Mutating a minibinder against a STAS domain-containing protein

The target is a STAS domain-containing protein from Omnitrophica bacterium.

Target sequence: MLFKQNNQSPKKNPTPYLDRMDDFEFVQIVRLKGDIDQTMIPVIQNRIEYNRSQGSKIDKNIIVDYKKVNKIDSATIAFHIVRLKEYQEKGFKIGFINMTEQLRSLLAMFHQCDTFKIYLSEEEAMVALNKPV

Starting binder sequence: MRVRLSSLQQEFLKEVIDWFRENLDSYGFSEEEKAKIKRLFDLYEERKDQGSLSDDEAKAFIDLLLYFFRKIQ

Backbone model:
């Protein structure tokens, strides 16, 4: 799982942008939190590459939950949406919940695949995405 | 110019370009990669006062973003 938490350094949170990740049979929910600005780009990238080096794979659909996000800047929006396209490339679907109006309008610039969907609720997203691809 | 960018999309482009200006030398981009990023700056500068991009220009901009964010290791 490219976004999972890792406790390699007890003095420093290696994933300060991540509230938690909930793992289900056919989908994972990545719950973001806090003020996520461009300083998080290298932190997120380093975590993705570390997890990949440890054998992590894209093997499920993904739901991204913005409920606890206070602020997120445009560079970080672009970066993580681009990284989520890796799920599309592997044949998996991407769902978004609790997305702000700002994020919805920006998604149109990235709307080149039909696997990016905005759901009204976590329940709706789980019904759609917690099933075999 | 076929597609007008909303104010939100224009702010988005400005913030992404500003990020590259601030970080261009931090990630070990090659001279060829830096030249492509600088062409992204030129596209933004040429179009920011018009507030619009063609569909092809918007796709080219997004494809450059995809390329470079994936290369940040």
């Amino acid at each position: 799982m490219l976004f999972k938490q890792n406790n390699q350094s007890p003095k420093k949170n290696p994933t300060p942008y991540l509230d938690r990740m909930d793992d289900f049979e056919f989908v994972q929910i990545v719950r973001l939190k806090g003020d996520i600005d461009q300083t998080m780009i290298p932190v997120i990238q380093n975590r993705i590459e570390y997890n990949r080096s440890q054998g992590s794979k894209i093997d499920k659909n993904i739901i991204v939950d913005y409920k606890k996000v206070n602020k997120i800047d445009s560079a970080t929006i672009a970066f993580h949406i681009v990284r989520l396209k890796e799920y599309q490339e592997k044949g998996f679907k991407i769902g978004f919940i609790n997305m702000t109006e700002q994020l919805r309008s920006l998604l149109a610039m990235f709307h080149q695949c039909d696997t990016f969907k905005i759901y009204l609720s976590e329940e709706e997203a789980m019904v759609a995405l917690n099933k075999p691809v | 110019m076929r597609v007008r960018l909303s104010s939100l999309q224009q702010e988005f482009l400005k913030e992404v370009i500003d990020w590259f200006r601030e970080n261009l030398d931090s990630y070990g981009f090659s001279e060829e990669e830096k030249a492509k990023i600088k062409r992204l700056f030129d596209l933004y500068e040429e179009r920011k006062d018009q507030g619009s991009l063609s569909d092809d220009e918007a796709k080219a901009f997004i494809d450059l973003l995809l390329y470079f964010f994936r290369k940040i290791q």

All structures and binding effects described here are predictions from a model, and none is an experimental measurement.

Problem. The starting binder, our first working design, has no reliable placement on the target, so its residues have no known partners. What does L8Y, in binder helix 1, do?

Solution. Predicted binding is essentially unchanged, and the mutation is not kept. Y8 rests against target Q102, but the larger aromatic side chain brings no clear gain.

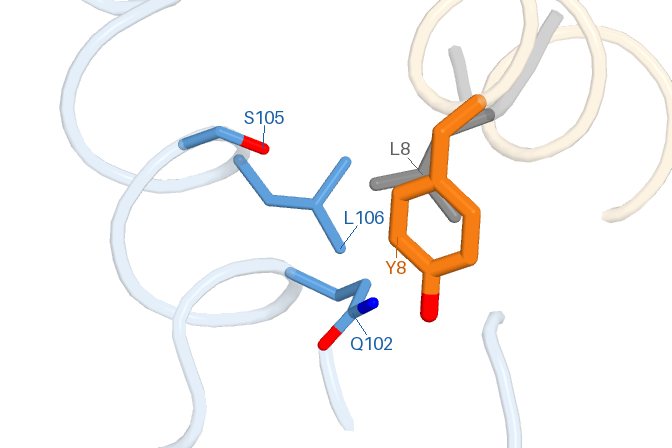
L8Y is shown with target Q102, S105 and L106; in close-ups the old side chain is gray, the new one orange and target residues blue. Throughout, dashed lines are the polar contacts of just the one model drawn; the text counts only contacts that most of the models share.

Problem. F69E puts a negative charge in place of an aromatic ring in binder helix 3. How does this mutant compare?

Solution. It ranks lower. Neither version docks convincingly, so contacts cannot explain the difference.

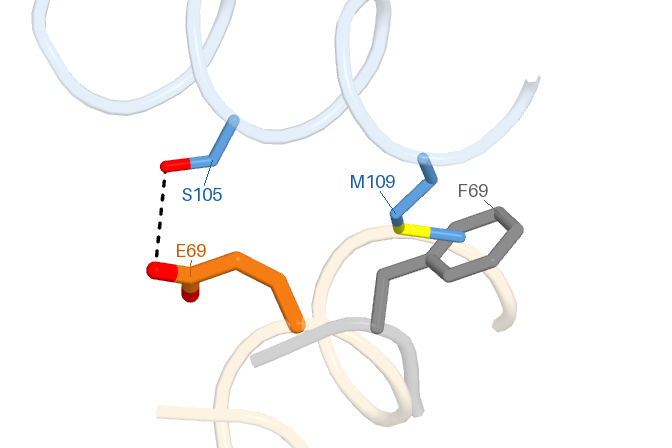
F69E is shown near target S105 and M109, with the old binder overlaid on the new pose.

Problem. F69N places a small, neutral, polar side chain at the same binder position. What is the effect?

Solution. The mutation is computed to be unfavorable, and the placement stays uncertain. Two polar replacements now rank below phenylalanine, which suggests that its bulk or hydrophobicity matters.

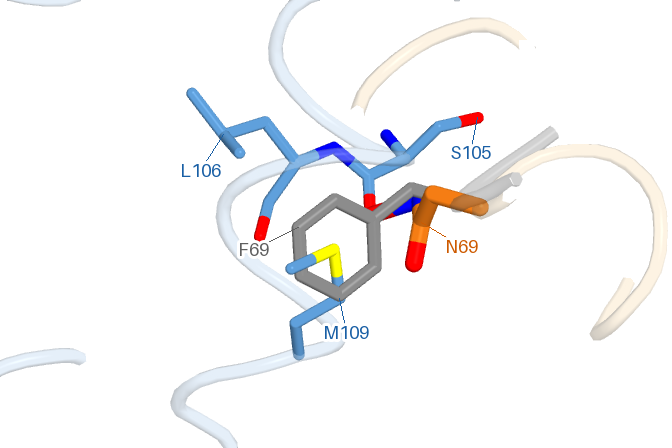
F69N is shown near target S105, L106 and M109, with the old binder overlaid on the new pose.

Problem. E15A+Y27N+F69V+R70V shrinks side chains in the binder's helix 1, a loop and helix 3. How does it fare?

Solution. The calculation disfavors it. With four mutations and no dependable model of the complex, the cause cannot be located.

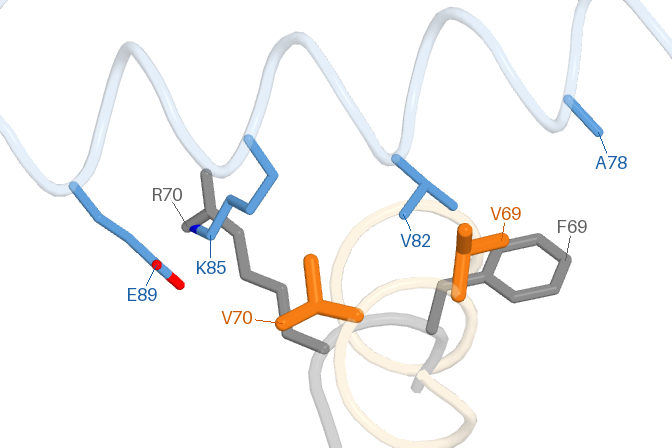
F69V+R70V is shown near target A78, V82, K85 and E89, with the old binder overlaid on the new pose.

Problem. E15S+N23F+L66F+F69L alters binder helices 1 and 3, adding two aromatic rings and removing one. What follows?

Solution. Predicted binding is reduced, and the binder still finds no settled position. Losing F69 may contribute, but this mutant does not isolate it.

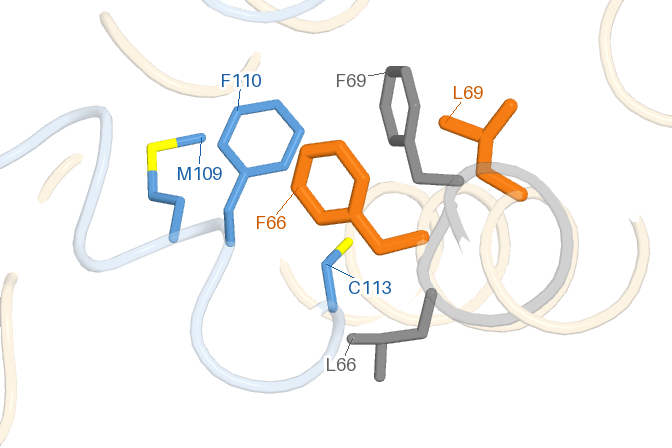
L66F+F69L is shown near target M109, F110 and C113, with the old binder overlaid on the new pose.

Problem. K59I exchanges a flexible, charged side chain in binder helix 3 for a branched hydrophobic one. Where does it rank?

Solution. It ranks below the starting binder, which remains the working design. There are no trustworthy contacts to say why.

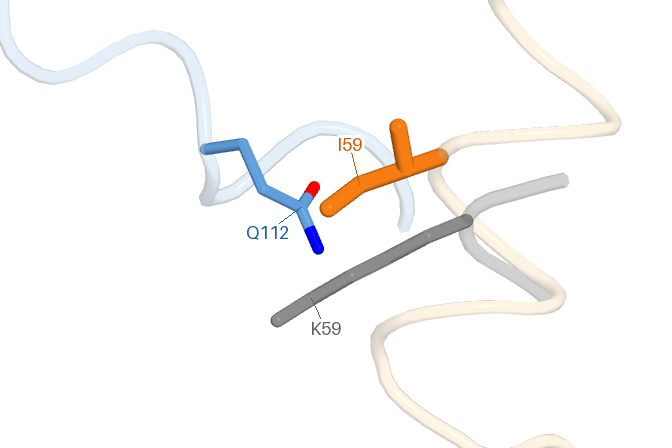
K59I is shown with target Q112.

Problem. W19F+K34L+K36E+L66F trims an aromatic side chain in binder helix 1, replaces two lysines in helix 2 and adds a ring in helix 3. What is the result?

Solution. Predicted binding is improved, and this mutant becomes the working design. It has a defined pose: F19 packs against target Q38, I41 and A75, and F66 against target V82 and K85. Binder L34 and E36 make no lasting contact. The two rings plausibly anchor the helices, though no mutation can be credited alone, and L66F also appeared in a lower-ranking mutant.

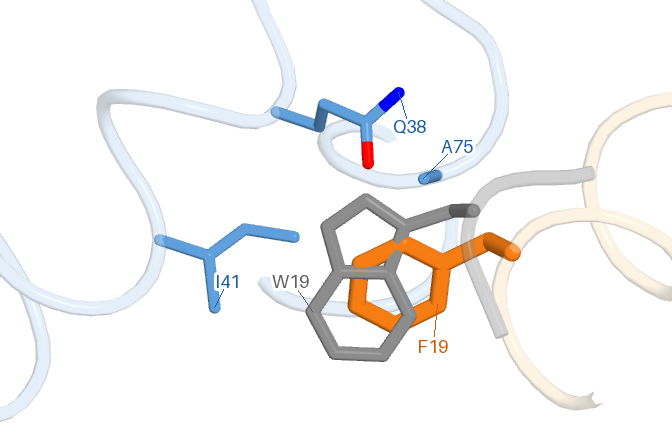
W19F is shown with target Q38, I41 and A75.

Problem. A58, in binder helix 3, only grazes target H111. What does the larger side chain of A58L do?

Solution. It is computed to be favorable and is carried forward. L58 merely brushes target M109, while farther along the helix binder R70 gains packing against target E86. The benefit may be indirect, perhaps a small shift in how the helix sits.

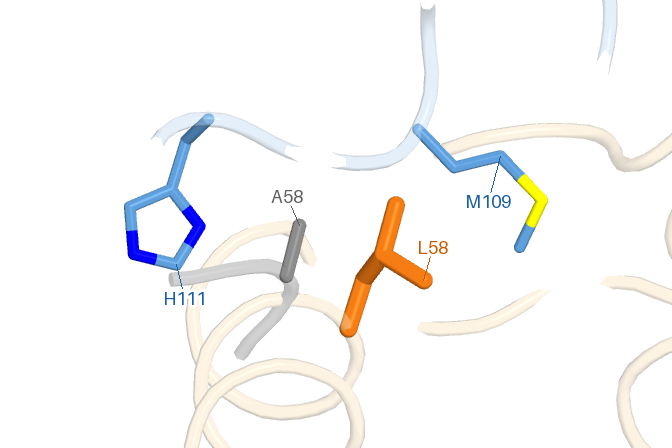
A58L is shown with target M109 and H111.

Problem. I72, at the end of binder helix 3, hydrogen-bonds through its backbone to target Q45. What happens with I72V?

Solution. The mutant ranks about level, so I72 stays. V72 keeps the hydrogen bond and packs against target F79. A backbone bond needs no particular side chain, which may explain why this similar residue is tolerated.

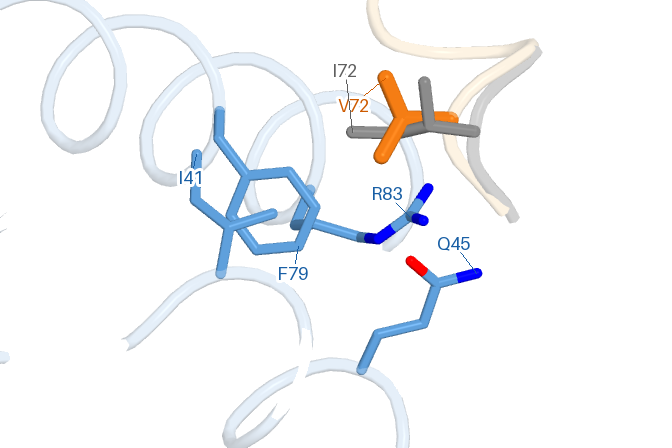
I72V is shown with target I41, Q45, F79 and R83.

Problem. Consider L13V+D63H+F69Y+R70T. Binder L13 touches target M109, and D63 hydrogen-bonds to target H111 and Q112. F69 lies against target A75, A78, F79 and V82, with a backbone hydrogen bond to R83, while R70 forms salt bridges with target E86 and E89. How does the mutant rank?

Solution. It ranks far lower and loses its defined pose. Threonine cannot form the salt bridges, and tyrosine brings a hydroxyl to a nonpolar patch. Either could matter, as could the other two mutations.

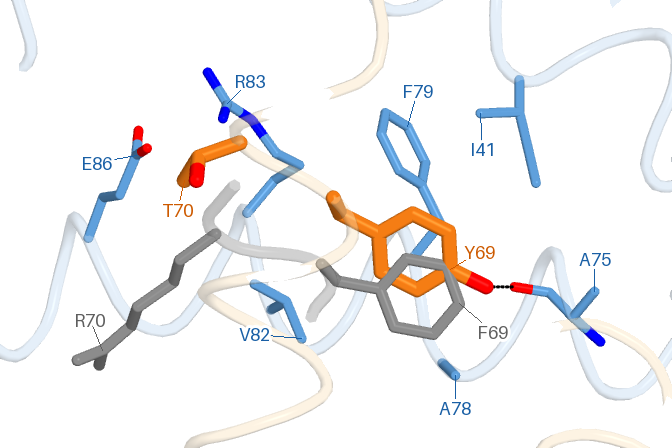
F69Y+R70T is shown with target A75, A78, F79, V82, R83 and E86.

Problem. L13I+F19W+F69Q+Q73N changes binder L13 beside target M109, F19 against target Q38, I41 and A75, and F69 on the patch around target F79. Binder Q73, just past helix 3, touches target R83 and hydrogen-bonds to E86. What is predicted?

Solution. Predicted binding is sharply reduced, with no reliable docking. Glutamine probably suits the hydrophobic patch poorly, in line with the earlier polar replacements of F69, but the four effects cannot be separated.

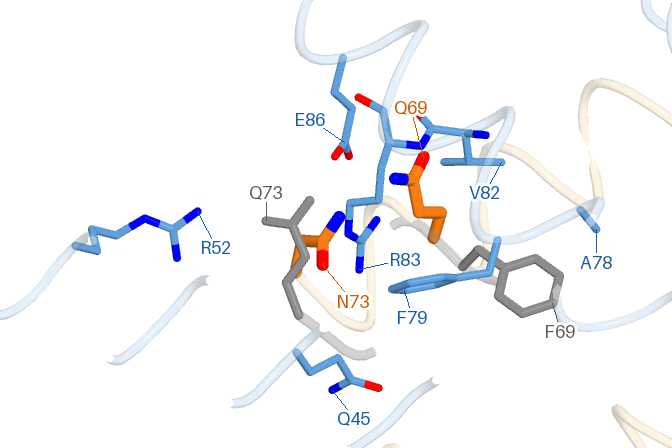
F69Q+Q73N is shown with target A78, F79, V82, R83 and E86, with the mutant overlaid on the earlier pose.

Problem. Take Q9T+E15D+I62L+L65A. Binder Q9 hydrogen-bonds to the backbone of target S105 and touches M109, and E15 hydrogen-bonds to target S74. Binder I62 packs against target M109, F110 and H111, and L65 against target A78 and F110. How do the replacements fare?

Solution. They are strongly disfavored by the calculation, and the placement becomes uncertain. The shorter T9 and D15 may fail to reach their partners, while A65 may leave a gap beside target F110.

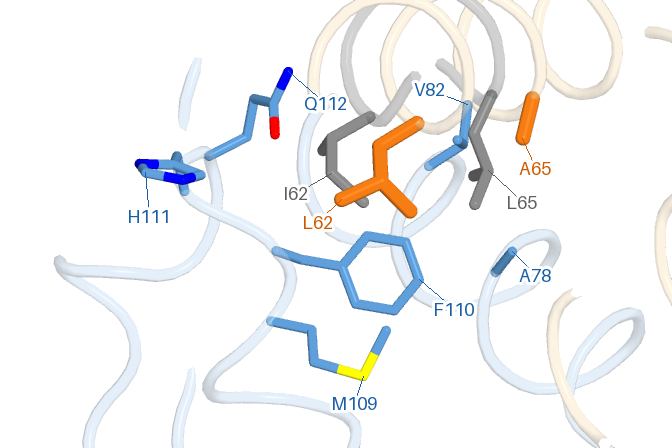
I62L+L65A is shown with target A78, M109, F110 and H111.

Problem. F19W+F66L+R70Q+I72W alters binder F19 near target I41, R70 at target E86 and E89, and I72 by target Q45. It also replaces binder F66, which packs against target V82, K85, F110 and Q112. What is the effect?

Solution. The mutant falls far below the working design and has no dependable pose. It undoes both phenylalanine mutations that accompanied the first defined pose, which fits their proposed anchoring role. The lost charge at 70 and added bulk at 72 could also contribute.

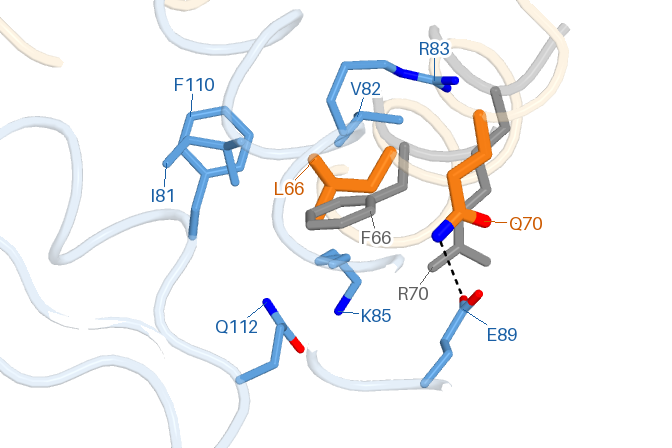
F66L+R70Q is shown with target V82, K85, E89, F110 and Q112.

Problem. Binder K59 rests against target H111. What does K59R, which preserves the positive charge, do?

Solution. Predicted binding is about the same, and K59 is retained. R59 keeps the packing and adds a hydrogen bond to target H111. Such a bond may gain little if it only replaces bonds to water.

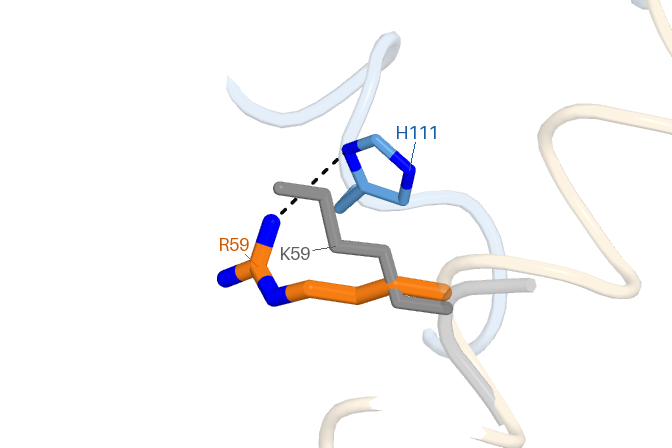
K59R is shown with target H111.

Problem. In the working design, binder F12 sits among target S74, I77, L106, M109 and F110. F12R+F69W+I72P+Q73Y replaces it along with the binder residues facing target F79, Q45 and R83. Where does this mutant rank?

Solution. It is computed to be highly unfavorable, with no settled position. Arginine would put a charge into a largely hydrophobic site, and proline can disrupt the end of helix 3. Both are plausible causes, though neither is tested alone.

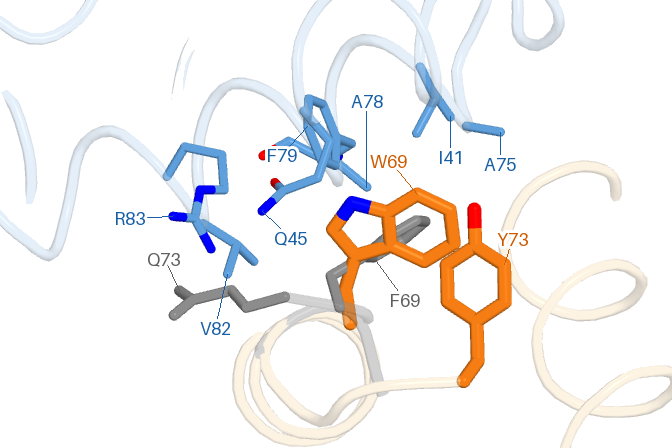
F69W+Q73Y is shown with target A75, A78, F79, V82 and R83.

Problem. Binder D63 hydrogen-bonds to target H111 and Q112. D63E keeps the charge and adds one methylene group. What follows?

Solution. Predicted binding is reduced. E63 makes neither hydrogen bond and only skims target Q112. Binder L8 also loses its packing on target L106, and I62 its packing on target H111. Aspartate's shorter reach apparently suits this target loop, and lengthening it may nudge the whole binder.

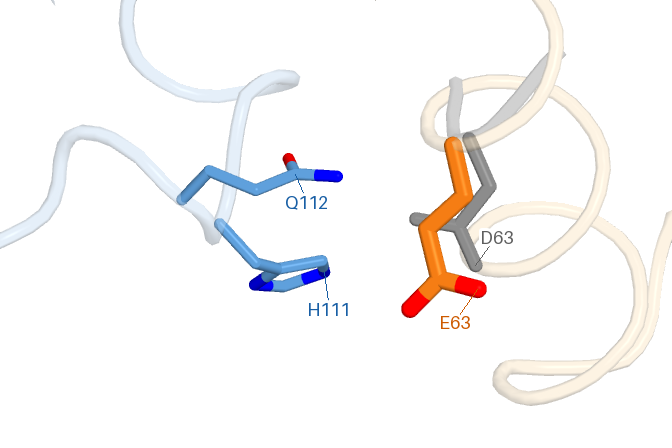
D63E is shown with target H111 and Q112.

Problem. Consider S6H+E15L+F66W+Q73E. Binder loop residue S6 lightly touches target S105, E15 bonds to target S74, F66 packs between target V82 and F110, and Q73 bonds to target E86. How does the calculation respond?

Solution. It ranks the mutant much lower and cannot place it reliably. Leucine has no side-chain hydrogen bond to offer, tryptophan may crowd its site, and E73 could repel target E86. Their individual shares are unknown.

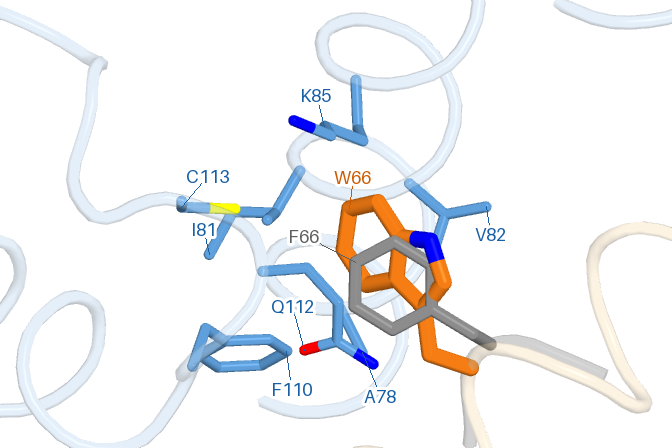
F66W is shown with target V82, K85, F110 and Q112, with the mutant overlaid on the earlier pose.

Problem. L65, in binder helix 3, packs against target A78 and F110. L65I keeps the size and hydrophobicity but moves the branch point. What does it do?

Solution. Predicted binding is greatly improved, and the mutant becomes the working design. I65 still meets target F110 but no longer A78. Binder L13 also loses contact with target M109, and F69 with target A75. These losses do not explain the gain. Isoleucine's shape may let the helices seat better, but that is only an inference.

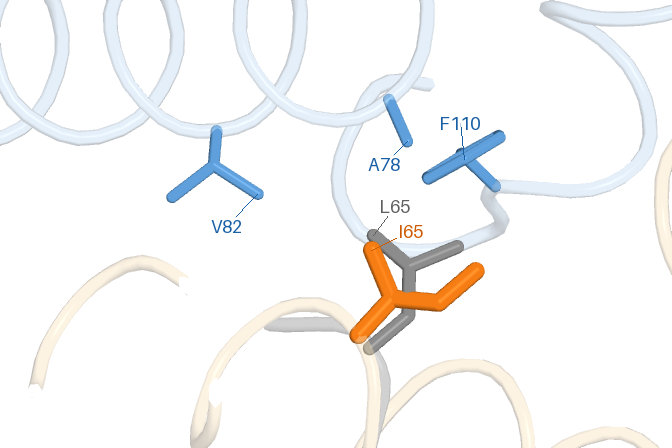
L65I is shown with target A78, V82 and F110.

Problem. Take L8F+F66W+F69Y+R70T. Binder L8 packs against target Q102 and L106, F66 against target V82, K85, F110 and Q112, and F69 against target A78, F79 and V82. Binder R70 pairs with target E86 and E89. What is the result?

Solution. The calculation strongly disfavors the mutant, and its pose is no longer well defined. Three enlarged side chains may overfill the interface while the salt bridges disappear, though no single cause is established.

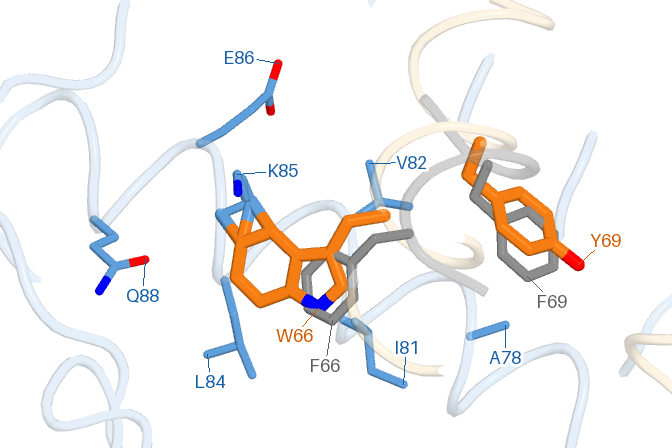
F66W+F69Y is shown with target A78, V82, K85 and E86.

The best design overall carries W19F+K34L+K36E+A58L+L65I+L66F. It ranks far above the starting binder, and its interface is predicted with confidence.

Final binder sequence: MRVRLSSLQQEFLKEVIDFFRENLDSYGFSEEELAEIKRLFDLYEERKDQGSLSDDELKAFIDLIFYFFRKIQ

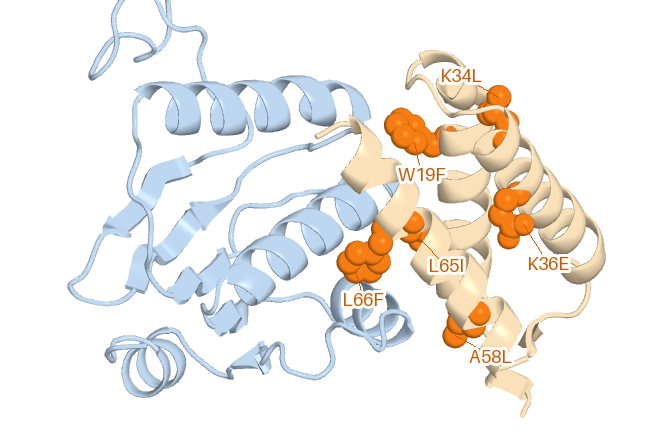
The final complex is shown with the target pale blue, the binder pale orange and side chains that differ from the start as orange spheres.

The predictions favor a binder whose helices 1 and 3 cover the target's hydrophobic surface. In helix 1, F12 fills the site formed by target S74, I77, A78, L106, M109 and F110, with L8 on target L106, V16 on target S74 and F19 by target I41 and A75. In helix 3, I62, I65 and F66 gather around target F110, while F69 and I72 cover target F79. Single mutations support isoleucine over leucine at 65, leucine over alanine at 58 and, in the starting binder, phenylalanine over polar residues at 69. The other hydrophobic preferences rest mainly on modelled contacts and combined mutations.

Around this core, the models favor polar side chains of suitable length and charge: binder Q9 for target S105, E15 for target S74, the short D63 for target Q112, R70 for target E86 and E89, and Q73 for target E86. Positions 59 and 72 tolerate the conservative swaps tried. The predictions argue against lengthening D63 or making 69 polar and, less directly, against charging 12, removing the charge at 70 or enlarging the rings at 19, 66 and 69. An added contact alone does not guarantee better predicted binding.